The starting design is a 76-residue minibinder whose second and third helices lie across the β-strands of its target, a DUF4912 domain-containing protein from Eubacteriales. All structures here are modeled, and every statement about binding is a prediction based on the modeled interface, not a measurement.

Target sequence: MDHQHIPVPLPPDYHENALFLLVQSPRVLYVYWELSPGLKDLLEKKEKVQIRLNIEGRGPFYTTEFNMSQKSFYFSDVEPGLTYNCEIGIISHDNLFYPLLRSNSVSTPLDRPADGRTLAEAPPDNLPSSSSWGLPKDDK

Starting design: MSSRLIERVERRMREALQGYRQRPRDRREAFQSLQTVFDEIVREEAAREPVSDEDLRRARFVAIQYIIRFIRSLRR

Folding the sequences together gives this model.
């Protein structure tokens, strides 16, 4: 289990906090949070609080100032077909990010090709039915 | 565009939540499970007829609100 070195003591009500990440569309994620009074007090004392959307296996995708007066935020223009998580954390005097809350992981679906121009944008020649690596050989 | 998609999705979500409320809940486990169930509901109902991207976005937003409301009910 990853252990995060946190530069501040966590409040007694820390377990009451929640950060949930959900898929709105292939390119839009929704994050919702509930902050305990103790964590709110801690964050109000910090100069820089950020919310970050991370692509798992790659790293930070988008970072912005965390607005504690809201309960949710939309990440638009995310990439489809990737797995994300979200973190709320602080920037300490060492200029490093220390996550205080971490969301679940979600995966964006692939975009629909509804805006595809034509079927003429064909992939490489049709795969022969006998060489399909995917699944049943009986194509009927 | 079609409010029938949203009505069908809401009905199935409410039905799923009734069964789910009868089991003990860790909030994280409940959230994960509901995401899976509600995503399946939206996909299945959207596949029954052509739907606009806007209606699909609205249906997913409704699912998000149902999940959030349920998770809040588990906060004690």
């Amino acid at each position: 289990m990853d252990h995060q070195h946190i530069p501040v003591p966590l409040p007694p009500d820390y377990h009451e906090n929640a950060l949930f990440l959900l898929v709105q569309s292939p390119r839009v994620l929704y994050v919702y949070w509930e902050l305990s009074p103790g964590l709110k007090d801690l964050l109000e004392k910090k100069e820089k609080v950020q919310i970050r959307l991370n692509i798992e296996g790659r790293g930070p995708f988008y970072t912005t100032e965390f607005n504690m007066s809201q309960k949710s935020f939309y990440f638009s223009d995310v990439e489809p077909g990737l797995t994300y998580n979200c973190e709320i954390g602080i920037i300490s005097h060492d200029n490093l990010f220390y996550p205080l809350l971490r969301s679940n992981s979600v995966s964006t679906p692939l975009d629909r090709p509804a805006d595809g121009r034509t079927l003429a944008e064909a992939p490489p020649d049709n795969l022969p039915s006998s060489s399909s690596w995917g699944l049943p050989k009986d194509d009927k | 565009m079609s409010s029938r998609l949203i009505e069908r999705v809401e009905r199935r979500m409410r039905e799923a939540l009734q069964g789910y409320r009868q089991r003990p809940r860790d909030r994280r486990e409940a959230f994960q499970s509901l995401q899976t169930v509600f995503d399946e509901i939206v996909r299945e109902e959207a596949a029954r007829e052509p739907v606009s991207d806007e209606d699909l976005r609205r249906a997913r937003f409704v699912a998000i609100q149902y999940i959030i409301r349920f998770i809040r009910s588990l906060r004690r």

From helix 2, binder Phe31 rests on target Phe20, Leu22 and Asn104. Along helix 3, binder Phe61, Ile64, Ile68 and Ile71 cover a largely nonpolar surface that includes target Phe20, Leu22, Tyr30, Tyr32 and Tyr74. The binder's Arg27, Arg72 and Arg75 form salt bridges with target Glu34.

## Step 1: R75K

Binder Arg75, in the loop after helix 3, packs and pairs with target Glu34. With R75K, predicted binding is essentially unchanged, and the starting design remains the running best. Lysine only grazes Glu34, so this salt bridge appears dispensable.

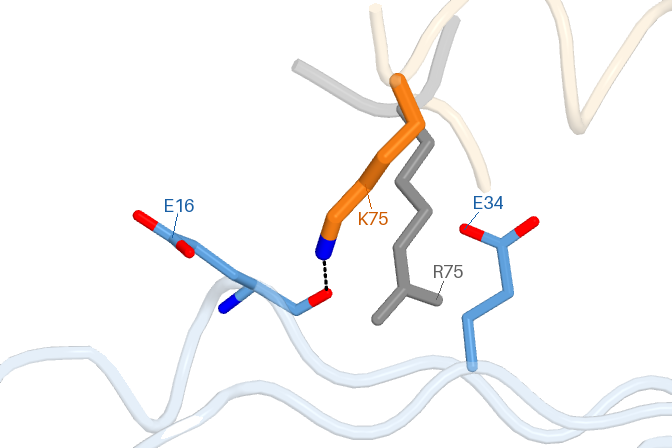
R75K near target Glu16 and Glu34, with the old side chain gray, the new one orange and target residues blue. These views use one predicted model apiece and draw its polar contacts as dashes; the discussion ignores those that don't recur across predictions.

## Step 2: F61D

Binder Phe61 lies against target Tyr74. Predicted binding is stronger with F61D, which becomes the running best. The binder repositions and aspartate hydrogen-bonds to target Gln24, suggesting that a small polar group suits this spot better than a ring.

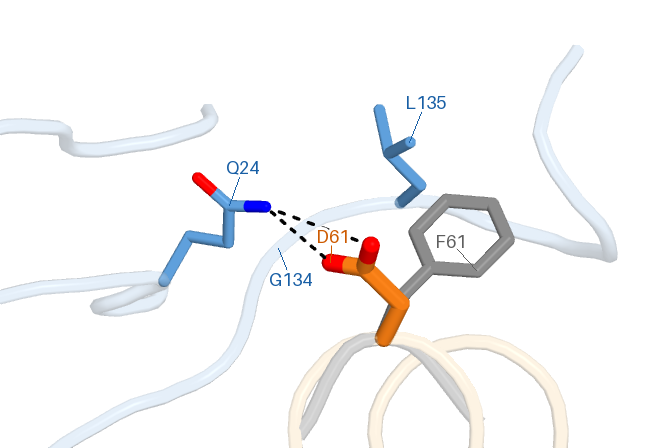
F61D with target Gln24, Gly134 and Leu135.

## Step 3: F31H

F31H replaces the binder ring that contacts target Phe20, Leu22 and Asn104. The substitution is computed to be unfavorable. In a shifted pose, histidine retains Phe20 and Leu22 and hydrogen-bonds to target Tyr32, which binder Arg72 no longer packs against. A polar ring probably fits this greasy patch poorly.

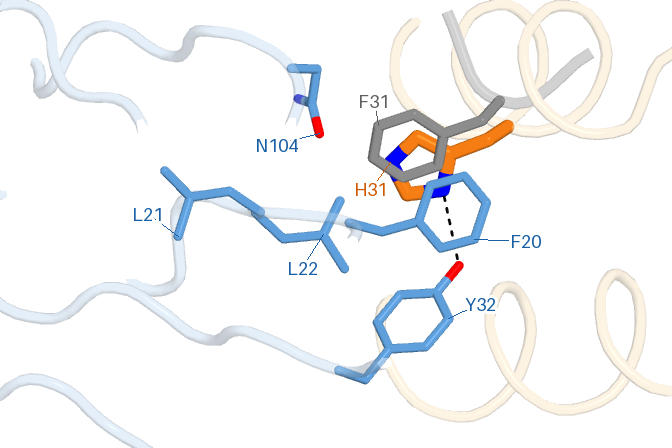
F31H among target Phe20, Leu22, Tyr32 and Asn104.

## Step 4: I64K

In the running best, binder Ile64 sits on target Leu22. I64K gives weaker predicted binding. Lysine touches target Leu22 and Tyr30 and hydrogen-bonds to Tyr74 as the pose moves, but these contacts may not repay the cost of bringing a charge onto a nonpolar surface.

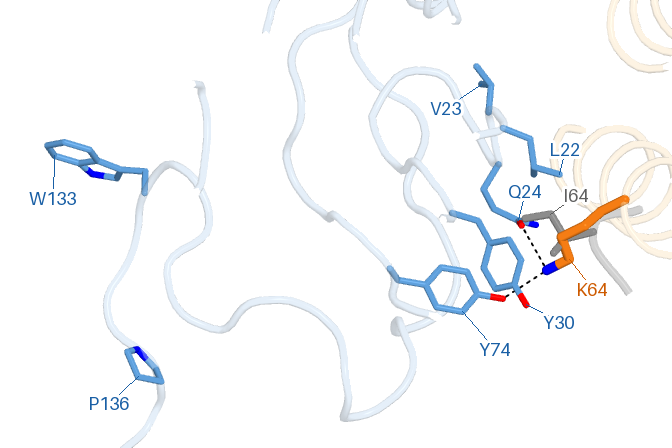
I64K with target Leu22, Tyr30 and Tyr74.

## Step 5: D39V and I68D

Binder Asp39 has no lasting target contact, while Ile68 rests on target Tyr32. Together, D39V and I68D are computed to be strongly unfavorable. No reliable pose emerges. A carboxylate against the tyrosine ring is a plausible cause, though the two substitutions cannot be separated.

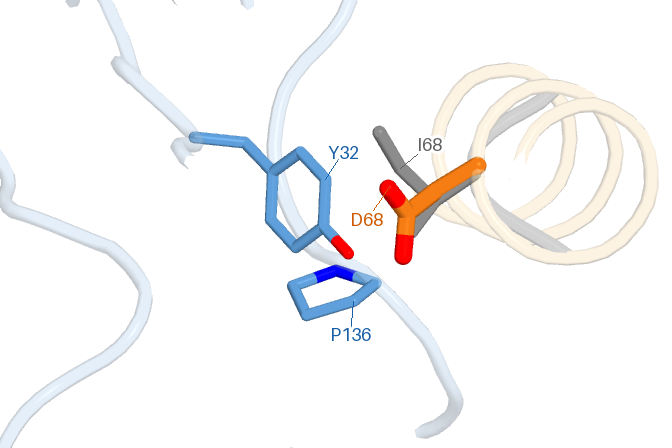
I68D near target Tyr32 and Pro136.

## Step 6: I68N

I68N changes only the binder isoleucine on target Tyr32. Predicted binding is much weaker, and the binder again cannot be placed with confidence. Since even a neutral polar residue is this costly, the position probably needs hydrophobic packing.

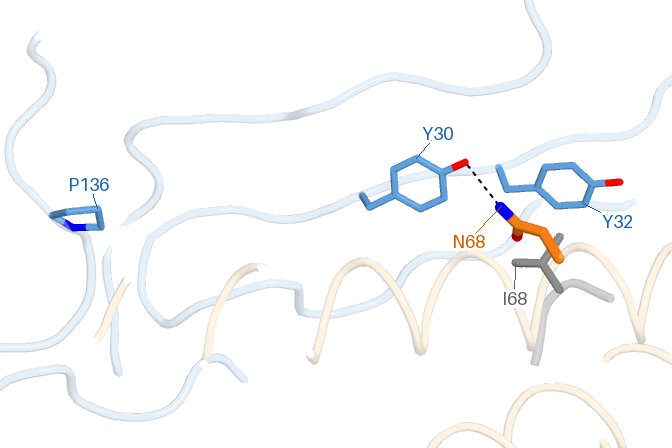
I68N near target Tyr30 and Tyr32.

## Step 7: R27H

Binder Arg27 pairs with target Glu34 and hydrogen-bonds to the Glu16 backbone. With R27H, predicted binding weakens. Histidine trades both interactions for packing on target Phe20, and binder Arg72 takes up Glu34 in the altered pose. Arginine's reach and charge seem hard to replace here.

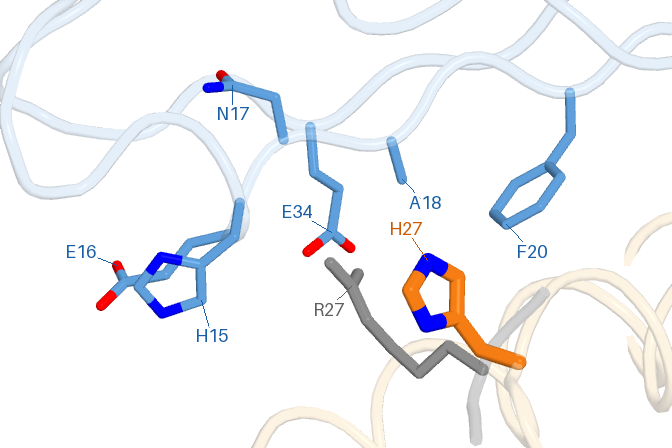
R27H with target Glu16, Phe20 and Glu34.

## Step 8: I71M

Binder Ile71 contacts target Phe20. I71M is computed to be favorable and joins F61D in the running best. Methionine keeps that contact as the binder resettles. Binder Arg27 exchanges the target's Glu16 backbone for Phe20, and Ile68 gains target Tyr30. The flexible, unbranched side chain may let its neighbors fit more closely.

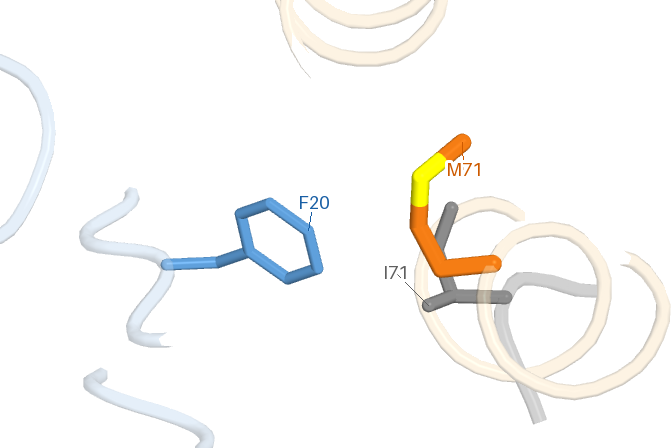
I71M beside target Phe20.

## Step 9: D39L

D39L places leucine where binder Asp39 makes no steady contact. Predicted binding is far weaker. Leucine reaches target Val23, and binder Gln35 hydrogen-bonds to that residue's backbone, but the pose moves and binder Arg27 leaves target Phe20. The added bulk may unseat helix 2.

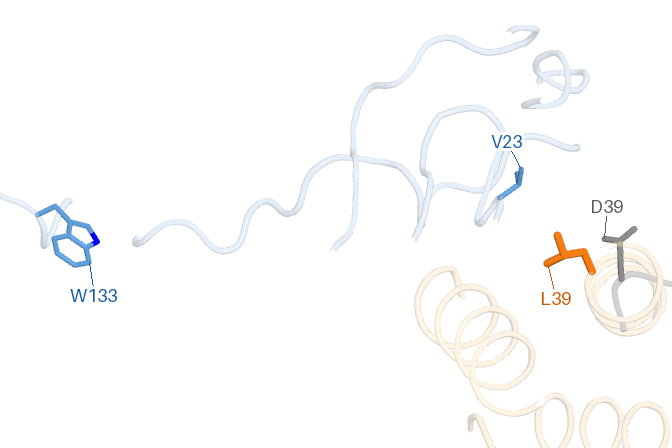
D39L with target Val23 and Trp133.

## Step 10: R57H and R72F

Binder Arg57 packs on target Gln24 and shares a backbone hydrogen bond with it. Binder Arg72 lies on target Tyr32, near the like-charged Lys71. Combining R57H and R72F is computed to be highly unfavorable, leaving no dependable model of the complex. Any relief of charge repulsion seems outweighed, but either substitution could be responsible.

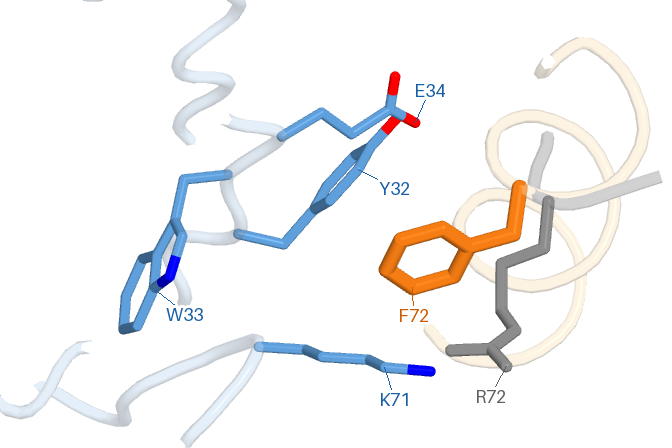
R72F near target Tyr32, Glu34 and Lys71.

## Step 11: D53P and M71R

Binder Asp53 forms a salt bridge with target Arg112, and Met71 covers target Phe20. D53P with M71R makes predicted binding much weaker. The pose becomes uncertain. Proline removes a charge partner and could distort helix 3, while arginine puts charge at a nonpolar contact, so the cause is unresolved.

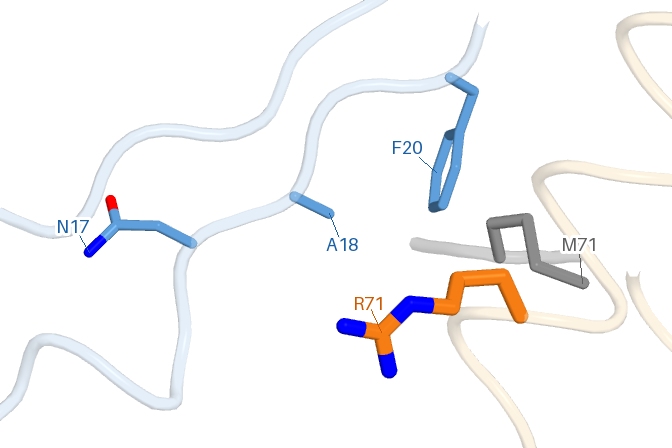
M71R near target Ala18 and Phe20.

## Step 12: D39E

D39E lengthens binder Asp39, which lacks a steady partner, by one carbon. Predicted binding is weaker. Glutamate just brushes target Val23. Binder Phe38 and Arg60 gain contacts, but Arg27 loses target Phe20 and Ile67 loses target Leu22. Extra length appears disruptive even with the charge preserved.

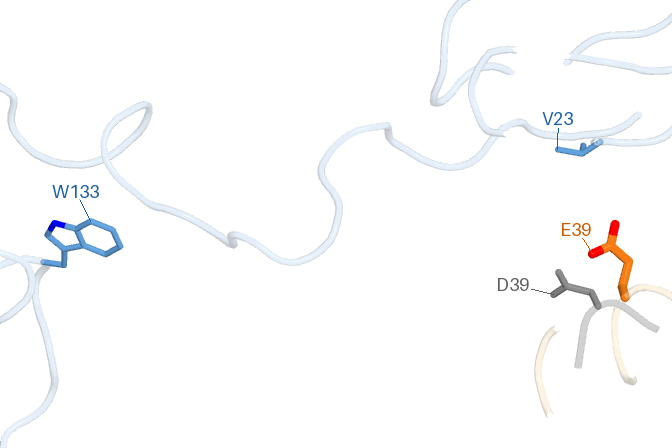
D39E with target Val23 and Trp133.

## Step 13: R27E and Q35N

Binder Arg27 engages target Phe20 and Glu34, and Gln35 leans on target Leu22. The pair R27E and Q35N is computed to be very unfavorable. The binder finds no well-defined position. Repulsion from Glu34 is a likely contributor, although shortening Gln35 may also matter.

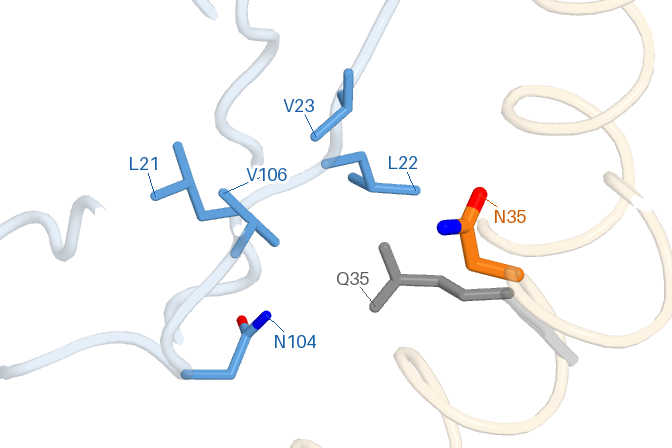
Q35N near target Leu22, Val23 and Asn104.

## Step 14: D39F

D39F substitutes an aromatic ring for binder Asp39, still without a stable target contact. Predicted binding weakens sharply. Phenylalanine reaches target Leu22, but the binder shifts and its Arg27 comes off target Phe20. Leucine and glutamate cost the same contact, suggesting that larger residues here disturb packing further along the helix.

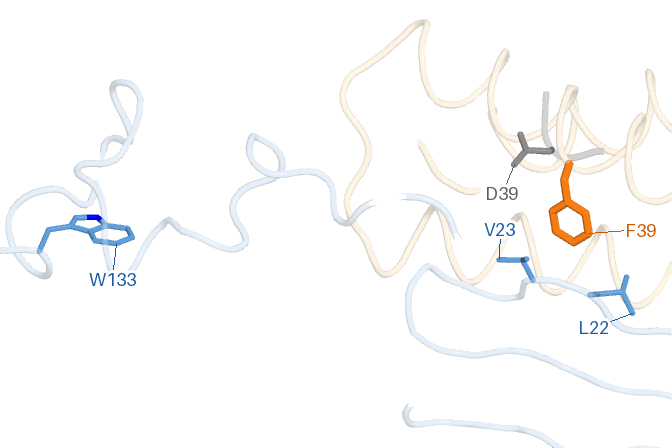
D39F with target Leu22, Val23 and Trp133.

## Step 15: F31L and R43E

Binder Phe31 touches target Phe20, Leu22 and Asn104, whereas Arg43 has no persistent contact. F31L with R43E gives stronger predicted binding, and both enter the running best. Leucine keeps Phe20 and Leu22, while binder Glu43 remains unengaged. In the adjusted pose, binder Arg28 gains target Ser103 and Gln35 hydrogen-bonds to the target's Val23 backbone. A smaller hydrophobe may seat helix 2 better, but an effect of the charge reversal cannot be excluded.

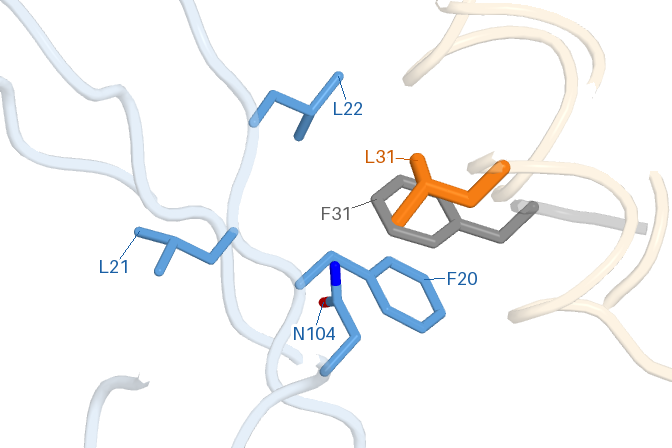
F31L among target Phe20, Leu22 and Asn104.

## Step 16: R27Y and R28D

Binder Arg27 contacts target Phe20 and Glu34. Its neighbor Arg28 packs on target Ser103 and Asn104 and hydrogen-bonds to the Arg102 backbone. With R27Y and R28D, predicted binding is far weaker. The binder moves, tyrosine finds no steady partner, and aspartate keeps only Asn104. Helix 2 has probably lost two anchors at once.

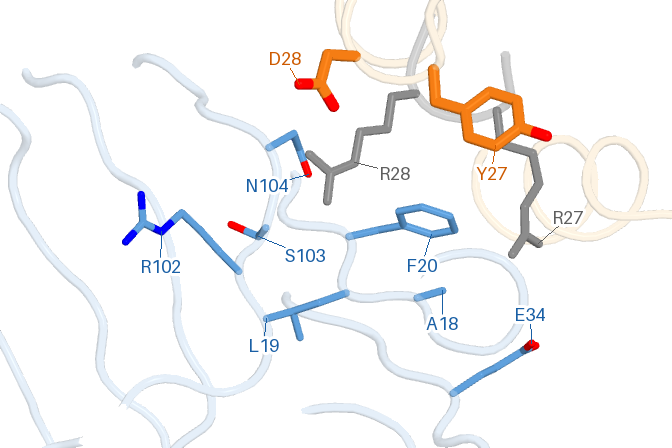
R27Y and R28D with target Phe20, Glu34, Arg102 and Asn104.

## Step 17: R27Y

R27Y alone replaces the binder arginine on target Phe20 and Glu34. It is computed to be unfavorable, though less so than the pair, implying that R28D adds to that loss. Tyrosine packs on Phe20 in a displaced pose but cannot form the salt bridge. As with histidine, binder Arg72 pairs with Glu34, apparently without compensating.

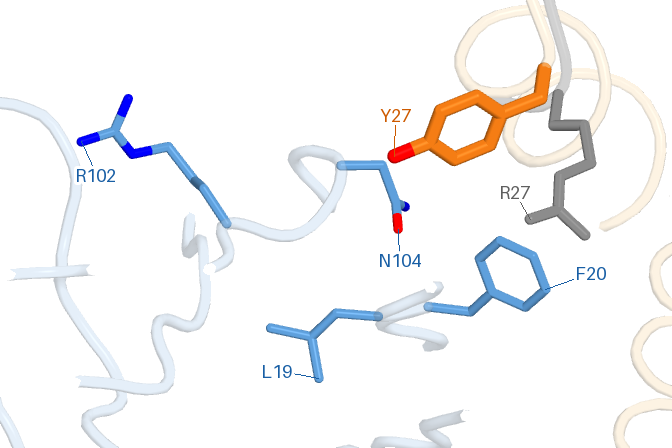
R27Y with target Phe20, Arg102 and Asn104.

## Step 18: R28E

R28E reverses the charge of the binder residue contacting target Arg102, Ser103 and Asn104. Predicted binding is weaker. Glutamate holds only Asn104, and the accompanying shift separates binder Arg27 from target Glu34 and binder Ile68 from target Tyr30. Like aspartate, it cannot donate arginine's hydrogen bond to the backbone, which may explain the loss.

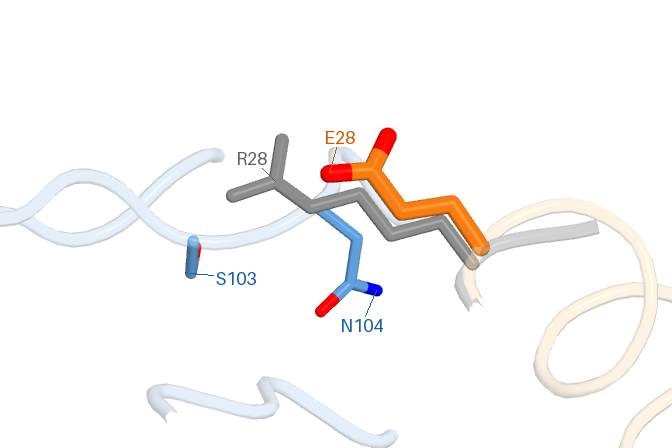
R28E with target Ser103 and Asn104.

## What the target favors

The best design overall carries F31L, R43E, F61D and I71M. Its interface is confidently modeled, and its predicted binding is much stronger than that of the starting design.

Final design: MSSRLIERVERRMREALQGYRQRPRDRREALQSLQTVFDEIVEEEAAREPVSDEDLRRARDVAIQYIIRFMRSLRR

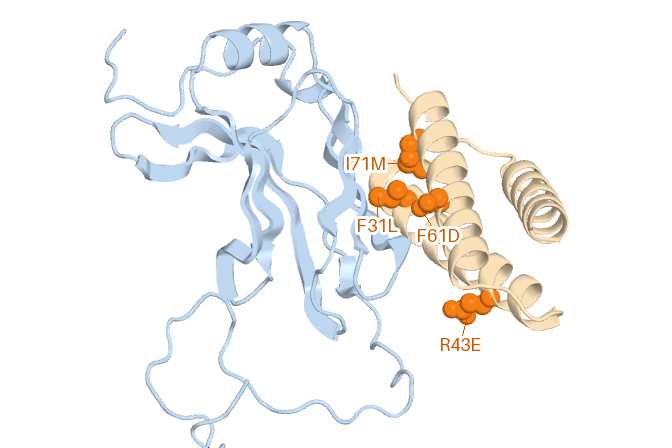
The final complex, with the target pale blue, the binder pale orange and side chains that differ from the start as orange spheres.

The predictions favor a nonpolar center, with binder Leu31, Ile64, Ile68 and Met71 covering target Phe20, Leu22, Tyr30 and Tyr32. Polar substitutions at 31, 64 and especially 68 are computed to be unfavorable, even where they add a hydrogen bond.

Around that center, the models prefer specific polar partners: binder Arg27 for target Glu34, Arg28 for the target's Arg102 backbone, and Asp61 for target Gln24 and Tyr74. Binder position 75 accepts either arginine or lysine. Binder Gln35, Asp53, Arg57 and Arg72 are reasonable to retain, although each is changed only alongside another residue.

The predictions argue against rings at binder position 27, acids at 28, and longer or bulkier residues at 39, where new contacts come at the expense of existing ones.